# Questions on a Minibinder for a MarR-Family Regulator

The target is a MarR family winged helix-turn-helix transcriptional regulator from Bradyrhizobium, possibly one domain of it. Proteins of this family bind DNA and control transcription.

Target sequence: MKITERDIALLLWINSFGFVTVSQVAKWMGGVDFSTAARRVRVLIEAGLLRRVKSQILSATPIILTPKGALVAGDGLPPLKGIRAGEFRHDALLVDVARGLTAKFPGSSFEPVRRIRHASGATETRHLPDGYLHHGGARFIVELELAVKSRRRLAAIMADHTADLGAKEVWYVTDSAMVARAVSRASAGLDHVRIVRLSKDVSNEASKEHV

The binder is a 68-residue minibinder.

Starting design: DEALEEFLSELLDSDDPADYLNDDDVSYEEWQRFMRSAKRSARGRGYAYVVELNPNTGRASLRRLRLR

Predicted complex (target, then binder):
């Protein structure tokens, strides 16, 4: 089987986030159905370029590059060795955040923390954001926050981002109203901080049958 | 500032505030200026404006979030 340019782009994209799910591959492929994405993933697994990480505790099966897959991708970024269960929800949701932001701002690109860290080298000690959004020659810091942090911790993170002379704005993304309130309070005097909430699916089973 | 607040009030009272945020004719810079102005207008008033983003489509809407 010949490896296409699209397959290389898929490998690079997966490795940028460390892992993805098959549902996320389906969206990456242009919104194809799950079975179409699953078939392409299986072809790349059979070629020795991808592998599934089996876990009884994860809500979806992560797909990661093998060492051979990372060599074929060719960007020097080592693949993940495994999945940290405590970070799974955050890291999986970051894939969706990146897609939503790049869909909202055509012509933009998202640089995930794995690429930021790789480019920074091993000596980086300051807090790295979850990603950068690049648009119009500008760079925007993206932080995905799923848990409420203390006021002191938020202030320290925001001070680090304020010192980043290359960043135009800081975007705090969350699915939690409590997190959105905490960040809003902590950033009230900071015009360059934006809060973004992810929309939630609404169950179509919610209506009441009486009356 | 007053003109902007009046514009924001009219937009938020409209049936389709999301139409502005997703309008192809609104430039990225206009979108950002609007969002910064909205943040300033809400400061000290017990609420914040928050963008709500659908990660599947990229469509946005504006929500008012009570801070307590």
């Amino acid at each position: 089987m010949k490896i296409t340019e699209r397959d290389i782009a898929l490998l690079l994209w997966i490795n940028s986030f460390g892992f993805v799910t098959v549902s996320q591959v389906a969206k990456w492929m242009g919104g194809v159905d799950f079975s179409t994405a699953a078939r392409r993933v299986r072809v790349l697994i059979e070629a020795g370029l991808l592998r599934r990480v089996k876990s009884q505790i994860l809500s979806a099966t992560p797909i990661i590059l093998t060492p051979k897959g990372a060599l074929v991708a060719g960007d020097g970024l080592p693949p993940l060795k495994g999945i940290r269960a405590g970070e799974f929800r955050h890291d999986a949701l970051l894939v969706d955040v990146a897609r939503g932001l790049t869909a909202k701002f055509p012509g933009s690109s998202f640089e995930p923390v794995r690429r930021i860290r790789h480019a920074s080298g091993a000596t980086e000690t300051r807090h790295l954001p979850d990603g950068y959004l690049h648009h119009g020659g500008a760079r925007f810091i993206v932080e995905l926050e799923l848990a409420v942090k203390s006021r002191r911790r938020l202030a320290a993170i925001m001070a680090d981002h304020t010192a980043d002379l290359g960043a135009k704005e800081v975007w705090y993304v969350t699915d939690s109203a409590m997190v959105a309130r905490a960040v809003s309070r902590a950033s009230a005097g900071l015009d360059h901080v934006r809060i973004v909430r992810l929309s939630k699916d609404v169950s179509n089973e919610a209506s009441k049958e009486h009356v | 500032d007053e003109a902007l607040e009046e514009f924001l009030s009219e937009l938020l009272d409209s049936d389709d505030p999301a139409d502005y945020l997703n309008d192809d004719d609104v430039s990225y810079e206009e979108w950002q200026r609007f969002m910064r102005s909205a943040k300033r207008s809400a400061r000290g008033r017990g609420y914040a404006y928050v963008v709500e983003l659908n990660p599947n489509t990229g469509r946005a809407s504006l929500r008012r979030l009570r801070l307590r």

The starting design meets the target in three places. Its helix 2 lies across target residues from Phe105 to Asp191: Tyr28 and Trp31 pack on Phe105, Gln32 and Arg36 meet Glu169, and Lys39 and Arg40 reach the loop around Ser187 and Asp191. Its strand 1 pairs, backbone to backbone, with the target strand at Ile195, Arg197 and Ser199. The loop after that strand, with Pro55 and Asn56, touches Asp96, Arg99 and Gly100.

Nothing here is measured: the structures are computed, and each mutation's effect is inferred from how a structure prediction model rates the interface. Each candidate changes the parent, the best design so far. Try to guess each result before reading the answer.

## Candidate 1

Q: On helix 2, valine in place of Gln32 comes with leucine in place of Met35. Does the pair help?

A: The predicted effect is positive, and this candidate becomes the parent. Gln32 hydrogen-bonds to the target's Glu169, while Val32 only packs on it. Leu35 still packs on Arg194, and its backbone now hydrogen-bonds there too. Nearby, the binder's Arg43 gains a salt bridge with Asp191. That added pairing of opposite charges may outweigh the lost polar contact, but the two mutations are not separated.

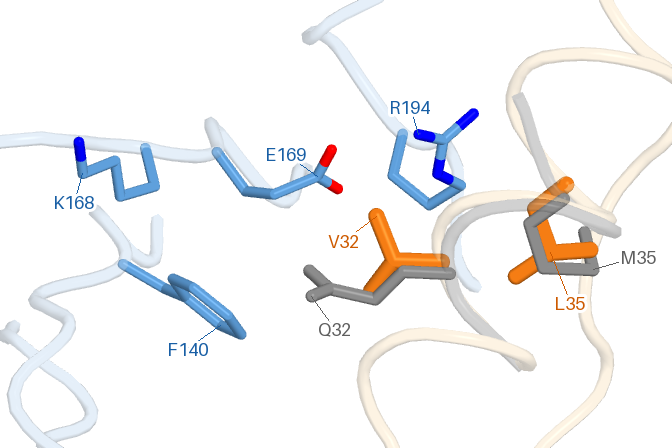
Valine in place of Gln32 and leucine in place of Met35, near the target's Phe140, Lys168, Glu169 and Arg194, with old side chains gray, new ones orange and target residues blue. Only one of the repeated predictions is pictured each time, with dashes for its possible hydrogen bonds; the description keeps to bonds found in a majority of the models.

## Candidate 2

Q: Three mutations come together: leucine in place of Trp31 on helix 2, leucine in place of Val51 on strand 1, and serine in place of Ala60 on strand 2. Where does this candidate rank?

A: It ranks higher than its parent and replaces it. Leu31 keeps the packing on the target's Phe105 but gives up Lys104. Leu51 keeps the strand pairing and the contact with Val196, and adds Trp171. Ser60 hydrogen-bonds to Lys104, which Ala60 only grazes. A likely contributor is serine's polar group, which alanine lacks, though the credit cannot be divided.

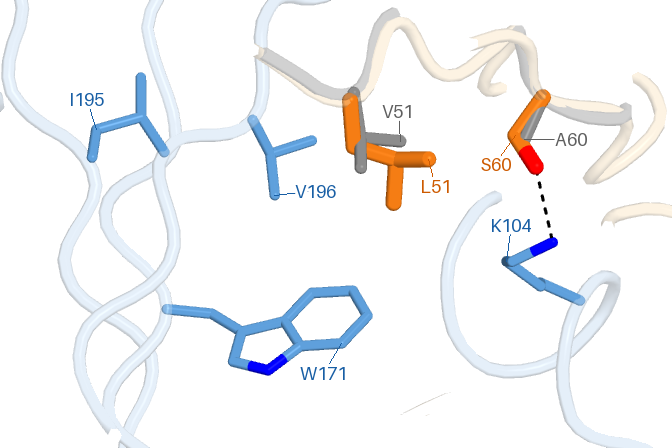
Leucine in place of Val51 and serine in place of Ala60, near the target's Lys104, Trp171, Ile195 and Val196.

## Candidate 3

Q: What follows from methionine in place of Leu21 and phenylalanine in place of Arg43, both in loops, with phenylalanine in place of Leu51 on strand 1?

A: This is a far poorer predicted binder, so the parent stays. Met21 loses its backbone hydrogen bond to the target's Lys104. Phe43 packs on Ala188 but no longer has the salt bridge with Asp191. Phe51 keeps the strand pairing, yet its side chain leaves Trp171 and Val196. Part of the loss may be that uncharged phenylalanine cannot answer Asp191's charge.

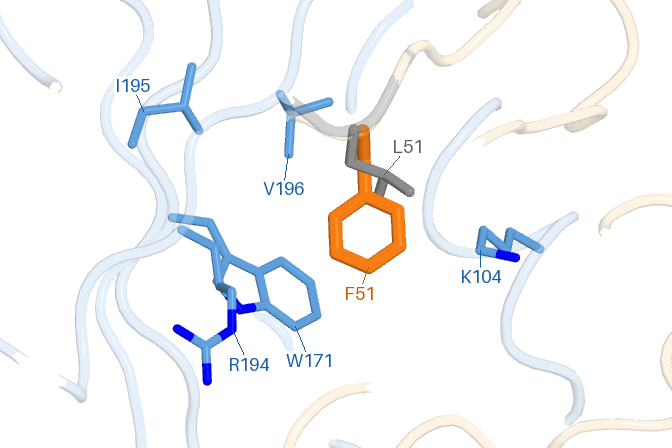
Phenylalanine in place of Leu51, near the target's Lys104, Trp171, Arg194, Ile195 and Val196.

## Candidate 4

Q: Helix 2 receives leucine in place of Tyr28, and the loop after strand 1 receives aspartate in place of Asn56. Is the result different from the parent?

A: Hardly: the predicted effect is neutral, and the parent is kept. Leu28 still packs on the target's Phe105, His135 and Phe140, exchanging Ala138 for Trp171. Asp56 forms a salt bridge with Lys27 where Asn56 has a hydrogen bond. Both replacements keep a suitable partner for the same surface, which may be why little changes.

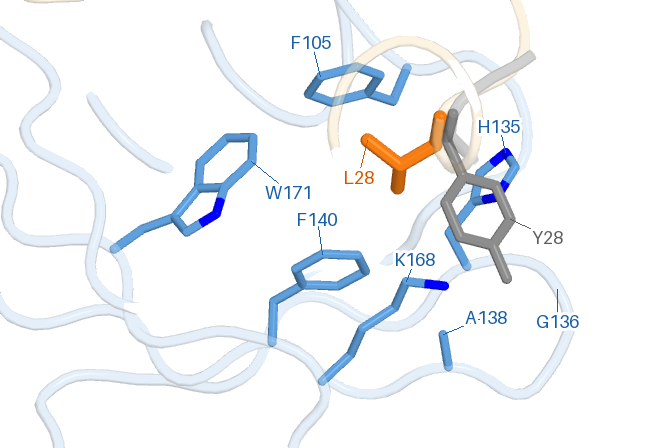
Leucine in place of Tyr28, near the target's Phe105, His135, Gly136, Ala138, Phe140, Lys168 and Trp171.

## Candidate 5

Q: How does the parent take glycine in place of Arg40 at helix 2, leucine in place of Arg43 and leucine in place of Pro55 in loops, and methionine in place of Leu67 near the chain's end?

A: Badly, with a large negative predicted effect, and the parent remains. Arg40 and Arg43 both form salt bridges with the target's Asp191; Gly40 and Leu43 make no steady contact. Leu55 still packs on Asp96 but loses the backbone bond to Gly100, and Met67 loses its backbone bond to Arg185. Removing two positive charges beside Asp191 is a plausible cause, even though Arg36 now pairs with that residue.

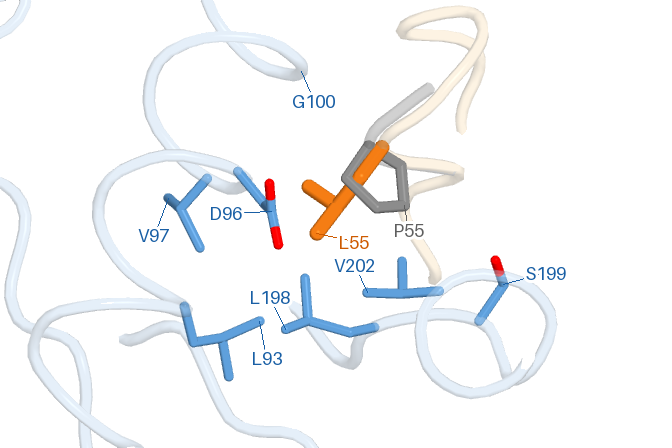
Leucine in place of Pro55, near the target's Leu93, Asp96, Val97, Gly100, Leu198, Ser199 and Val202.

## Candidate 6

Q: Methionine stands in place of Leu35 and in place of Lys39 on helix 2, and glutamate in place of Leu51 on strand 1. Better or poorer?

A: Much poorer, by prediction; the parent holds. The model does not settle on a placement, so only the old contacts can be read. Lys39's side chain hydrogen-bonds to the target's Ser187 and to the backbone of Ser187, Leu190 and Val193. Leu51 packs on Trp171 and Val196, where a charged glutamate probably fits poorly. Met35 is already present in the starting design, so it is a less obvious culprit.

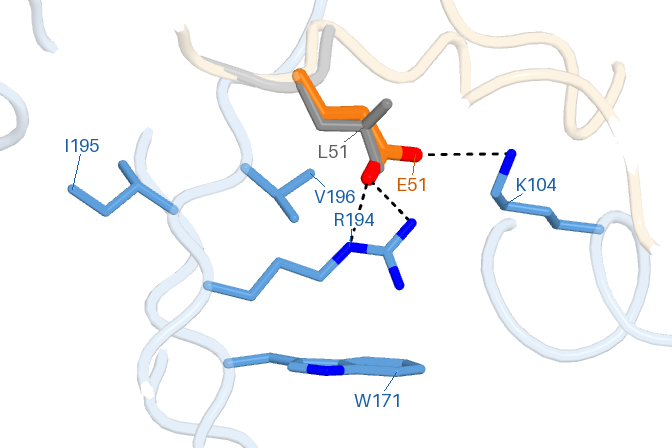
Glutamate in place of Leu51, near the target's Lys104, Trp171, Arg194, Ile195 and Val196.

## Candidate 7

Q: Four mutations arrive at once: tyrosine in place of Leu31 and lysine in place of Val32 on helix 2, asparagine in place of Val50 on strand 1, and alanine in place of Pro55 in the loop. What is the outcome?

A: The candidate ranks far lower, and the parent is unchanged. No dependable pose emerges. In the parent, Leu31 packs on the target's Phe105, Val32 on Glu169, Val50 on Ile195, Val196 and Arg197, and Pro55 on Asp96 and Val202. Polar asparagine probably suits the nonpolar surface at Ile195 and Val196 less well than valine, but four mutations share the loss.

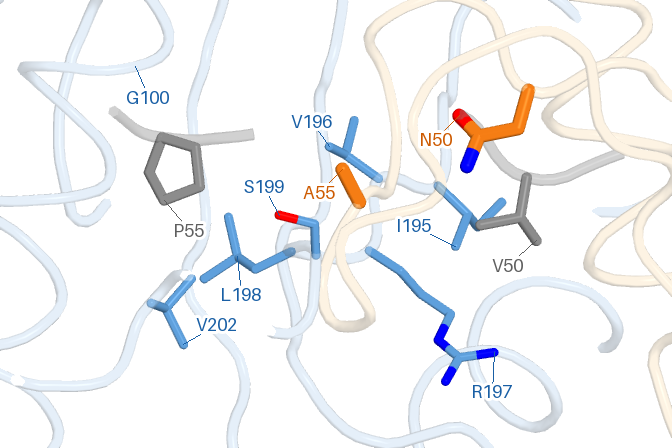
Alanine in place of Pro55 and asparagine in place of Val50, laid onto the earlier design's pose, near the target's Gly100, Ile195, Val196, Arg197, Leu198, Ser199 and Val202.

## Candidate 8

Q: Leucine in place of Tyr28 returns, now with valine in place of Leu51 on strand 1, and arginine in place of Ser61 and proline in place of Arg66 on strand 2. Does the new company matter?

A: This candidate ranks higher and becomes the parent. Leu28 again exchanges Ala138 for Trp171. Val51, the starting residue restored, keeps the strand pairing but not the side-chain packing. Arg61, like Ser61, has no steady target contact, and Pro66 loses a backbone hydrogen bond to Arg181. The mutated positions therefore do not explain the gain; a new salt bridge from the binder's Glu29 to the target's Lys168 may contribute.

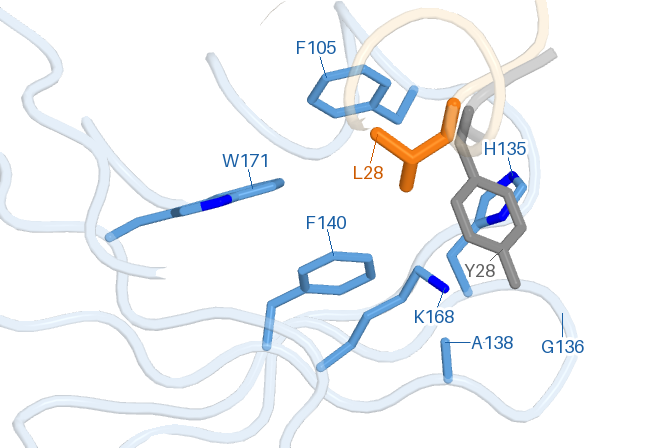
Leucine in place of Tyr28, near the target's Phe105, His135, Gly136, Ala138, Phe140, Lys168 and Trp171.

## Candidate 9

Q: Helix 2 takes arginine in place of Leu28, arginine in place of Leu31 and glutamate in place of Lys39, while phenylalanine stands in place of Leu67. What does the model make of it?

A: The predicted effect is strongly negative, and the parent stays. The new side chains cannot be placed with confidence. Both leucines pack on the target's Phe105, a nonpolar neighbour that charged arginines probably suit poorly. Lys39's hydrogen bonds around Ser187 and Leu67's packing on Arg181 are also at stake.

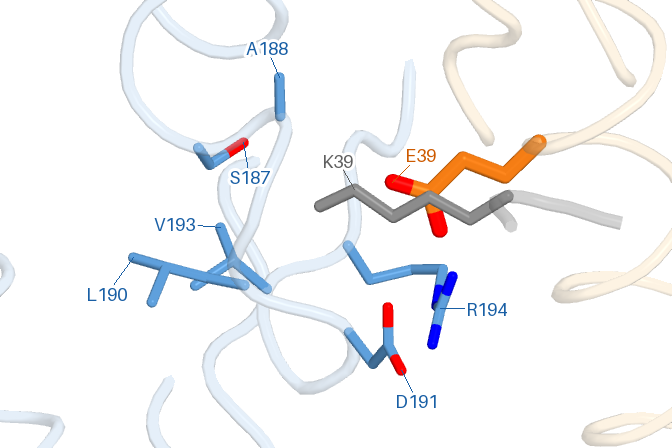
Glutamate in place of Lys39, laid onto the earlier design's pose, near the target's Ser187, Ala188, Leu190, Asp191, Val193 and Arg194.

## Candidate 10

Q: Can the parent accept isoleucine in place of Lys39 on helix 2, tyrosine in place of Glu52 on strand 1 and arginine in place of Pro55 in the loop?

A: Not according to the model, which ranks this candidate far lower; the parent is retained. The new pose is uncertain. Isoleucine has no polar group to replace Lys39's hydrogen bonds to the target's loop, a likely part of the loss. Glu52 packs on Ser199, and Pro55 packs on Asp96, Leu198 and Val202.

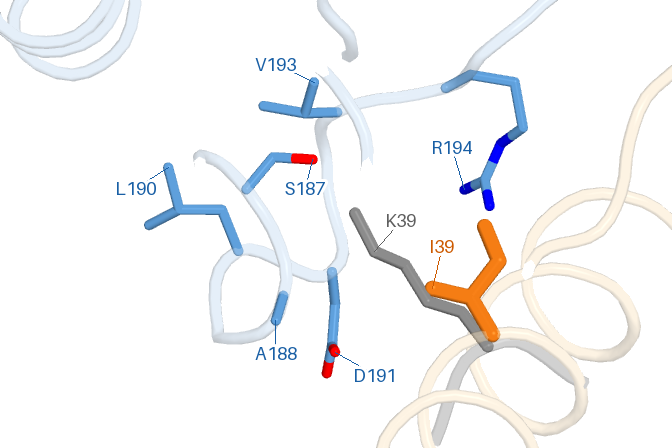
Isoleucine in place of Lys39, laid onto the earlier design's pose, near the target's Ser187, Ala188, Leu190, Asp191, Val193 and Arg194.

## Candidate 11

Q: Consider glutamate in place of Leu35 on helix 2, leucine in place of Glu52 on strand 1 and phenylalanine in place of Leu65 on strand 2. Higher or lower?

A: Far lower, and the parent carries on. Leu35 packs on the target's Arg194, Glu52 on Ser199, and Leu65 on Ala180 and Arg181; the model gives no trustworthy replacement for these contacts. By charge alone, Glu35 should suit Arg194, so the contacts leave the result unexplained.

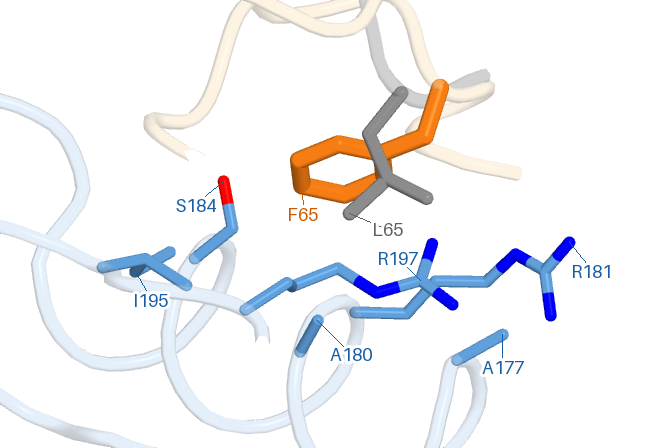
Phenylalanine in place of Leu65, near the target's Ala177, Ala180, Arg181, Ser184, Ile195 and Arg197.

## Candidate 12

Q: Helix 2 changes at three positions, with arginine in place of Glu29, asparagine in place of Lys39 and phenylalanine in place of Arg40; strand 1 has valine in place of Ala48. How does it compare?

A: It is a far poorer predicted binder than the parent, which stays. All three helix residues lose steady contact: Glu29's salt bridge with the target's Lys168, Lys39's hydrogen bonds, and Arg40's salt bridge with Asp191. Val48 merely grazes Ser184, as Ala48 does. The lost charge pairs probably matter, though no single mutation can be blamed.

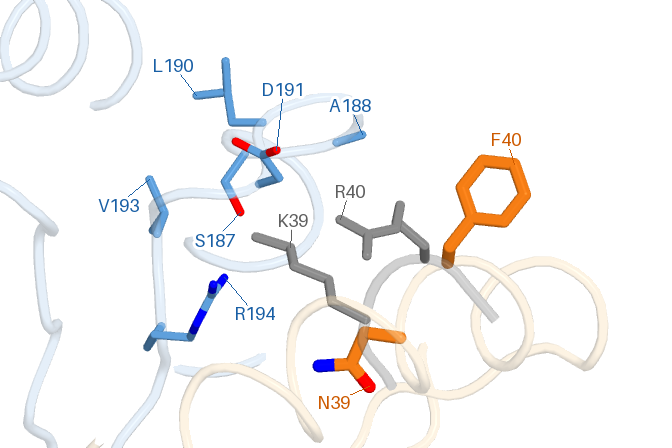
Asparagine in place of Lys39 and phenylalanine in place of Arg40, near the target's Ser187, Ala188, Leu190, Asp191, Val193 and Arg194.

## Candidate 13

Q: What happens with threonine in place of Arg36 on helix 2, and tyrosine in place of Val51 and threonine in place of Glu52 on strand 1?

A: The predicted effect is negative, though not drastic, and the parent is kept. Thr36 hydrogen-bonds to the target's Arg194 but, being uncharged, cannot keep the salt bridge with Glu169, a probable cost. Tyr51 preserves the strand pairing and adds packing on Val196. Thr52 only brushes Ser199.

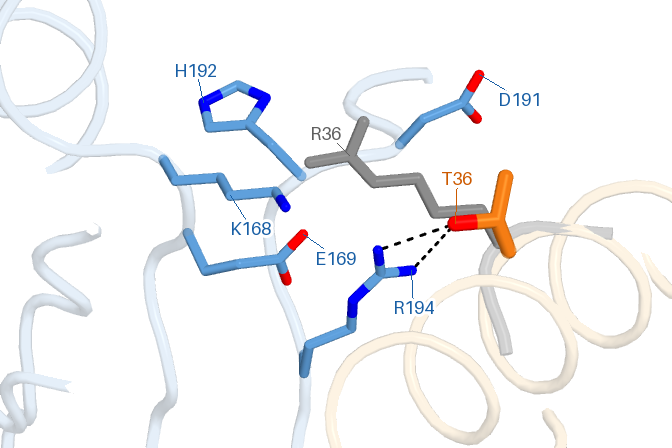
Threonine in place of Arg36, near the target's Lys168, Glu169, Asp191, His192 and Arg194.

## Candidate 14

Q: Proline in place of Asn22 in a loop joins leucine in place of Val51 on strand 1. Does leucine at 51 fare well again?

A: Not in this setting: the candidate ranks lower, and the parent remains. Leu51 makes the same backbone pairing as Val51, with no added side-chain packing. Pro22 loses a slight touch on the target's Lys104, and neighbouring Leu21 loses its backbone hydrogen bond there. Weaker contact with Lys104 may explain the drop.

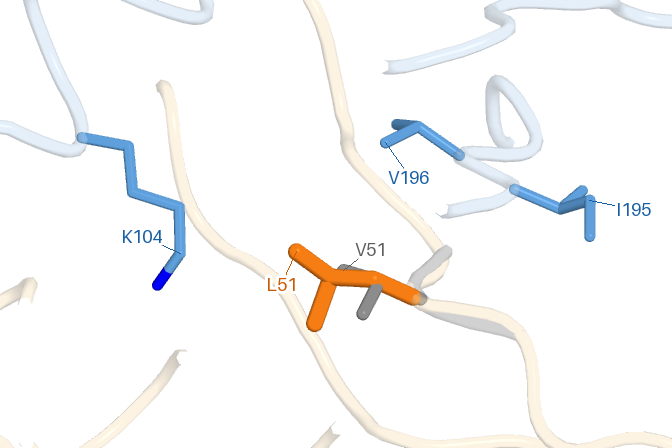
Leucine in place of Val51, near the target's Lys104, Ile195 and Val196.

## Candidate 15

Q: Helix 2 takes isoleucine in place of Leu31 and asparagine in place of Lys39; the loops take phenylalanine in place of Arg43 and proline in place of Asn56. Is this tolerated?

A: The model says no, by a large margin, and the parent stands. It offers no reliable new pose. Arg43 has a salt bridge with the target's Asp191 that uncharged phenylalanine cannot form, a likely factor. Also in question are Leu31's packing on Phe105, Lys39's hydrogen bonds, and Asn56's bonds to Lys27 and Arg99.

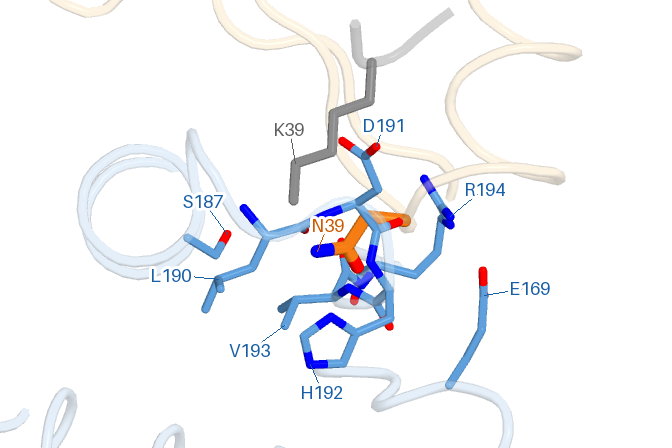
Asparagine in place of Lys39, laid onto the earlier design's pose, near the target's Glu169, Ser187, Leu190, Asp191, His192, Val193 and Arg194.

## Candidate 16

Q: Only two mutations here: lysine in place of Glu52 on strand 1 and valine in place of Pro55 in the loop. Is that gentler?

A: No, this candidate also ranks far lower, and the parent is unchanged. Glu52 packs on the target's Ser199; Pro55 packs on Asp96, Leu198 and Val202, and its backbone hydrogen-bonds to Arg99. Valine is nonpolar like proline, so polarity at 55 does not account for the loss. With no confident pose to inspect, the cause stays open.

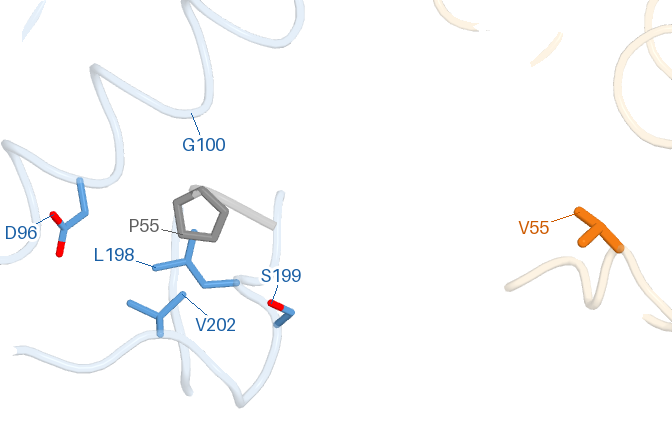
Valine in place of Pro55, laid onto the earlier design's pose, near the target's Asp96, Gly100, Leu198, Ser199 and Val202.

## Candidate 17

Q: Alanine in place of Val32 and arginine in place of Lys39 on helix 2 accompany isoleucine in place of Leu67. Does keeping a positive charge at 39 preserve the interface?

A: It does not: the predicted effect is strongly negative, and the parent is retained. Arg39 forms a salt bridge with the target's Asp191 but loses the hydrogen bonds around Ser187, so charge alone probably does not replace lysine. Ala32 and Ile67 make only faint contacts, and Leu31 no longer packs on Phe105.

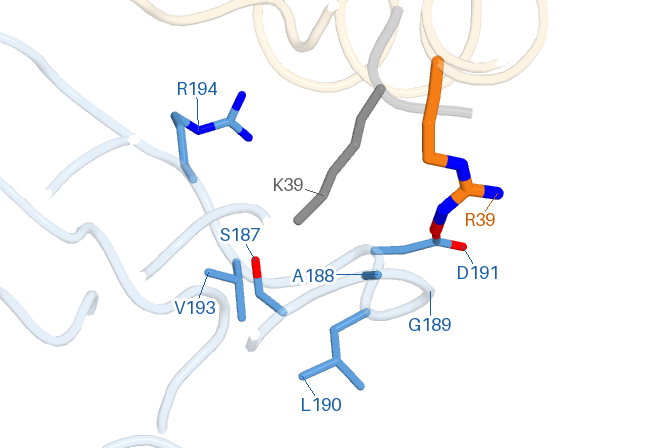
Arginine in place of Lys39, near the target's Ser187, Ala188, Gly189, Leu190, Asp191, Val193 and Arg194.

## The best design

Candidate 8 is the overall best, and it ranks far higher than the starting design. It differs by leucine in place of Tyr28, Trp31 and Met35, valine in place of Gln32, serine in place of Ala60, arginine in place of Ser61 and proline in place of Arg66.

Final design: DEALEEFLSELLDSDDPADYLNDDDVSLEELVRFLRSAKRSARGRGYAYVVELNPNTGRSRLRRLPLR

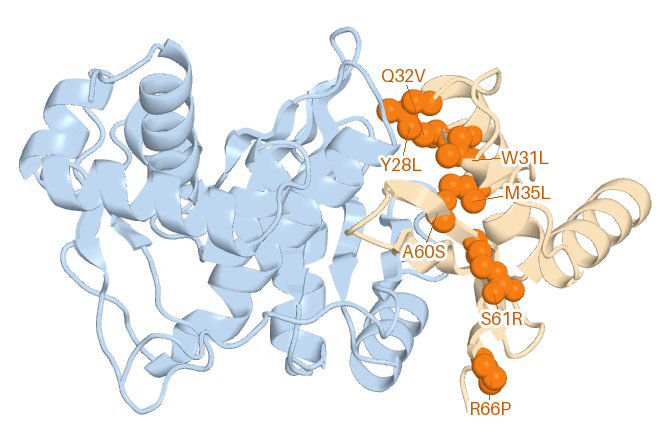
The whole final complex, with the target pale blue, the binder pale orange and the side chains that differ from the start shown as orange spheres.

## What this target wants from a binder

The predictions favor a helix with two characters. Toward the target's Phe105, it wants nonpolar side chains: leucine at 31, and leucine or tyrosine at 28. Toward Glu169 and Asp191, it wants positive charge, from arginines at 36, 40 and 43. Lysine at 39 looks especially valuable for its hydrogen bonds around Ser187; every replacement tried there, even arginine, ranks far lower, though always with other mutations.

Strand 1 should keep its backbone pairing with Ile195, Arg197 and Ser199. Valine at 50 suits the nonpolar surface, and 51 accepts valine or, in some settings, leucine. Glutamate at 52 and proline at 55 are best left alone: each substitution tried there belongs to a lower-ranking candidate, for reasons the contacts do not fully show. Serine at 60 offers Lys104 a polar partner.

What the predictions disfavor is charge against Phe105, loss of the arginines facing Asp191, and changes at 39 or 55. Because mutations came in groups, these are leanings to test one at a time, and whether any of these designs binds is still unknown.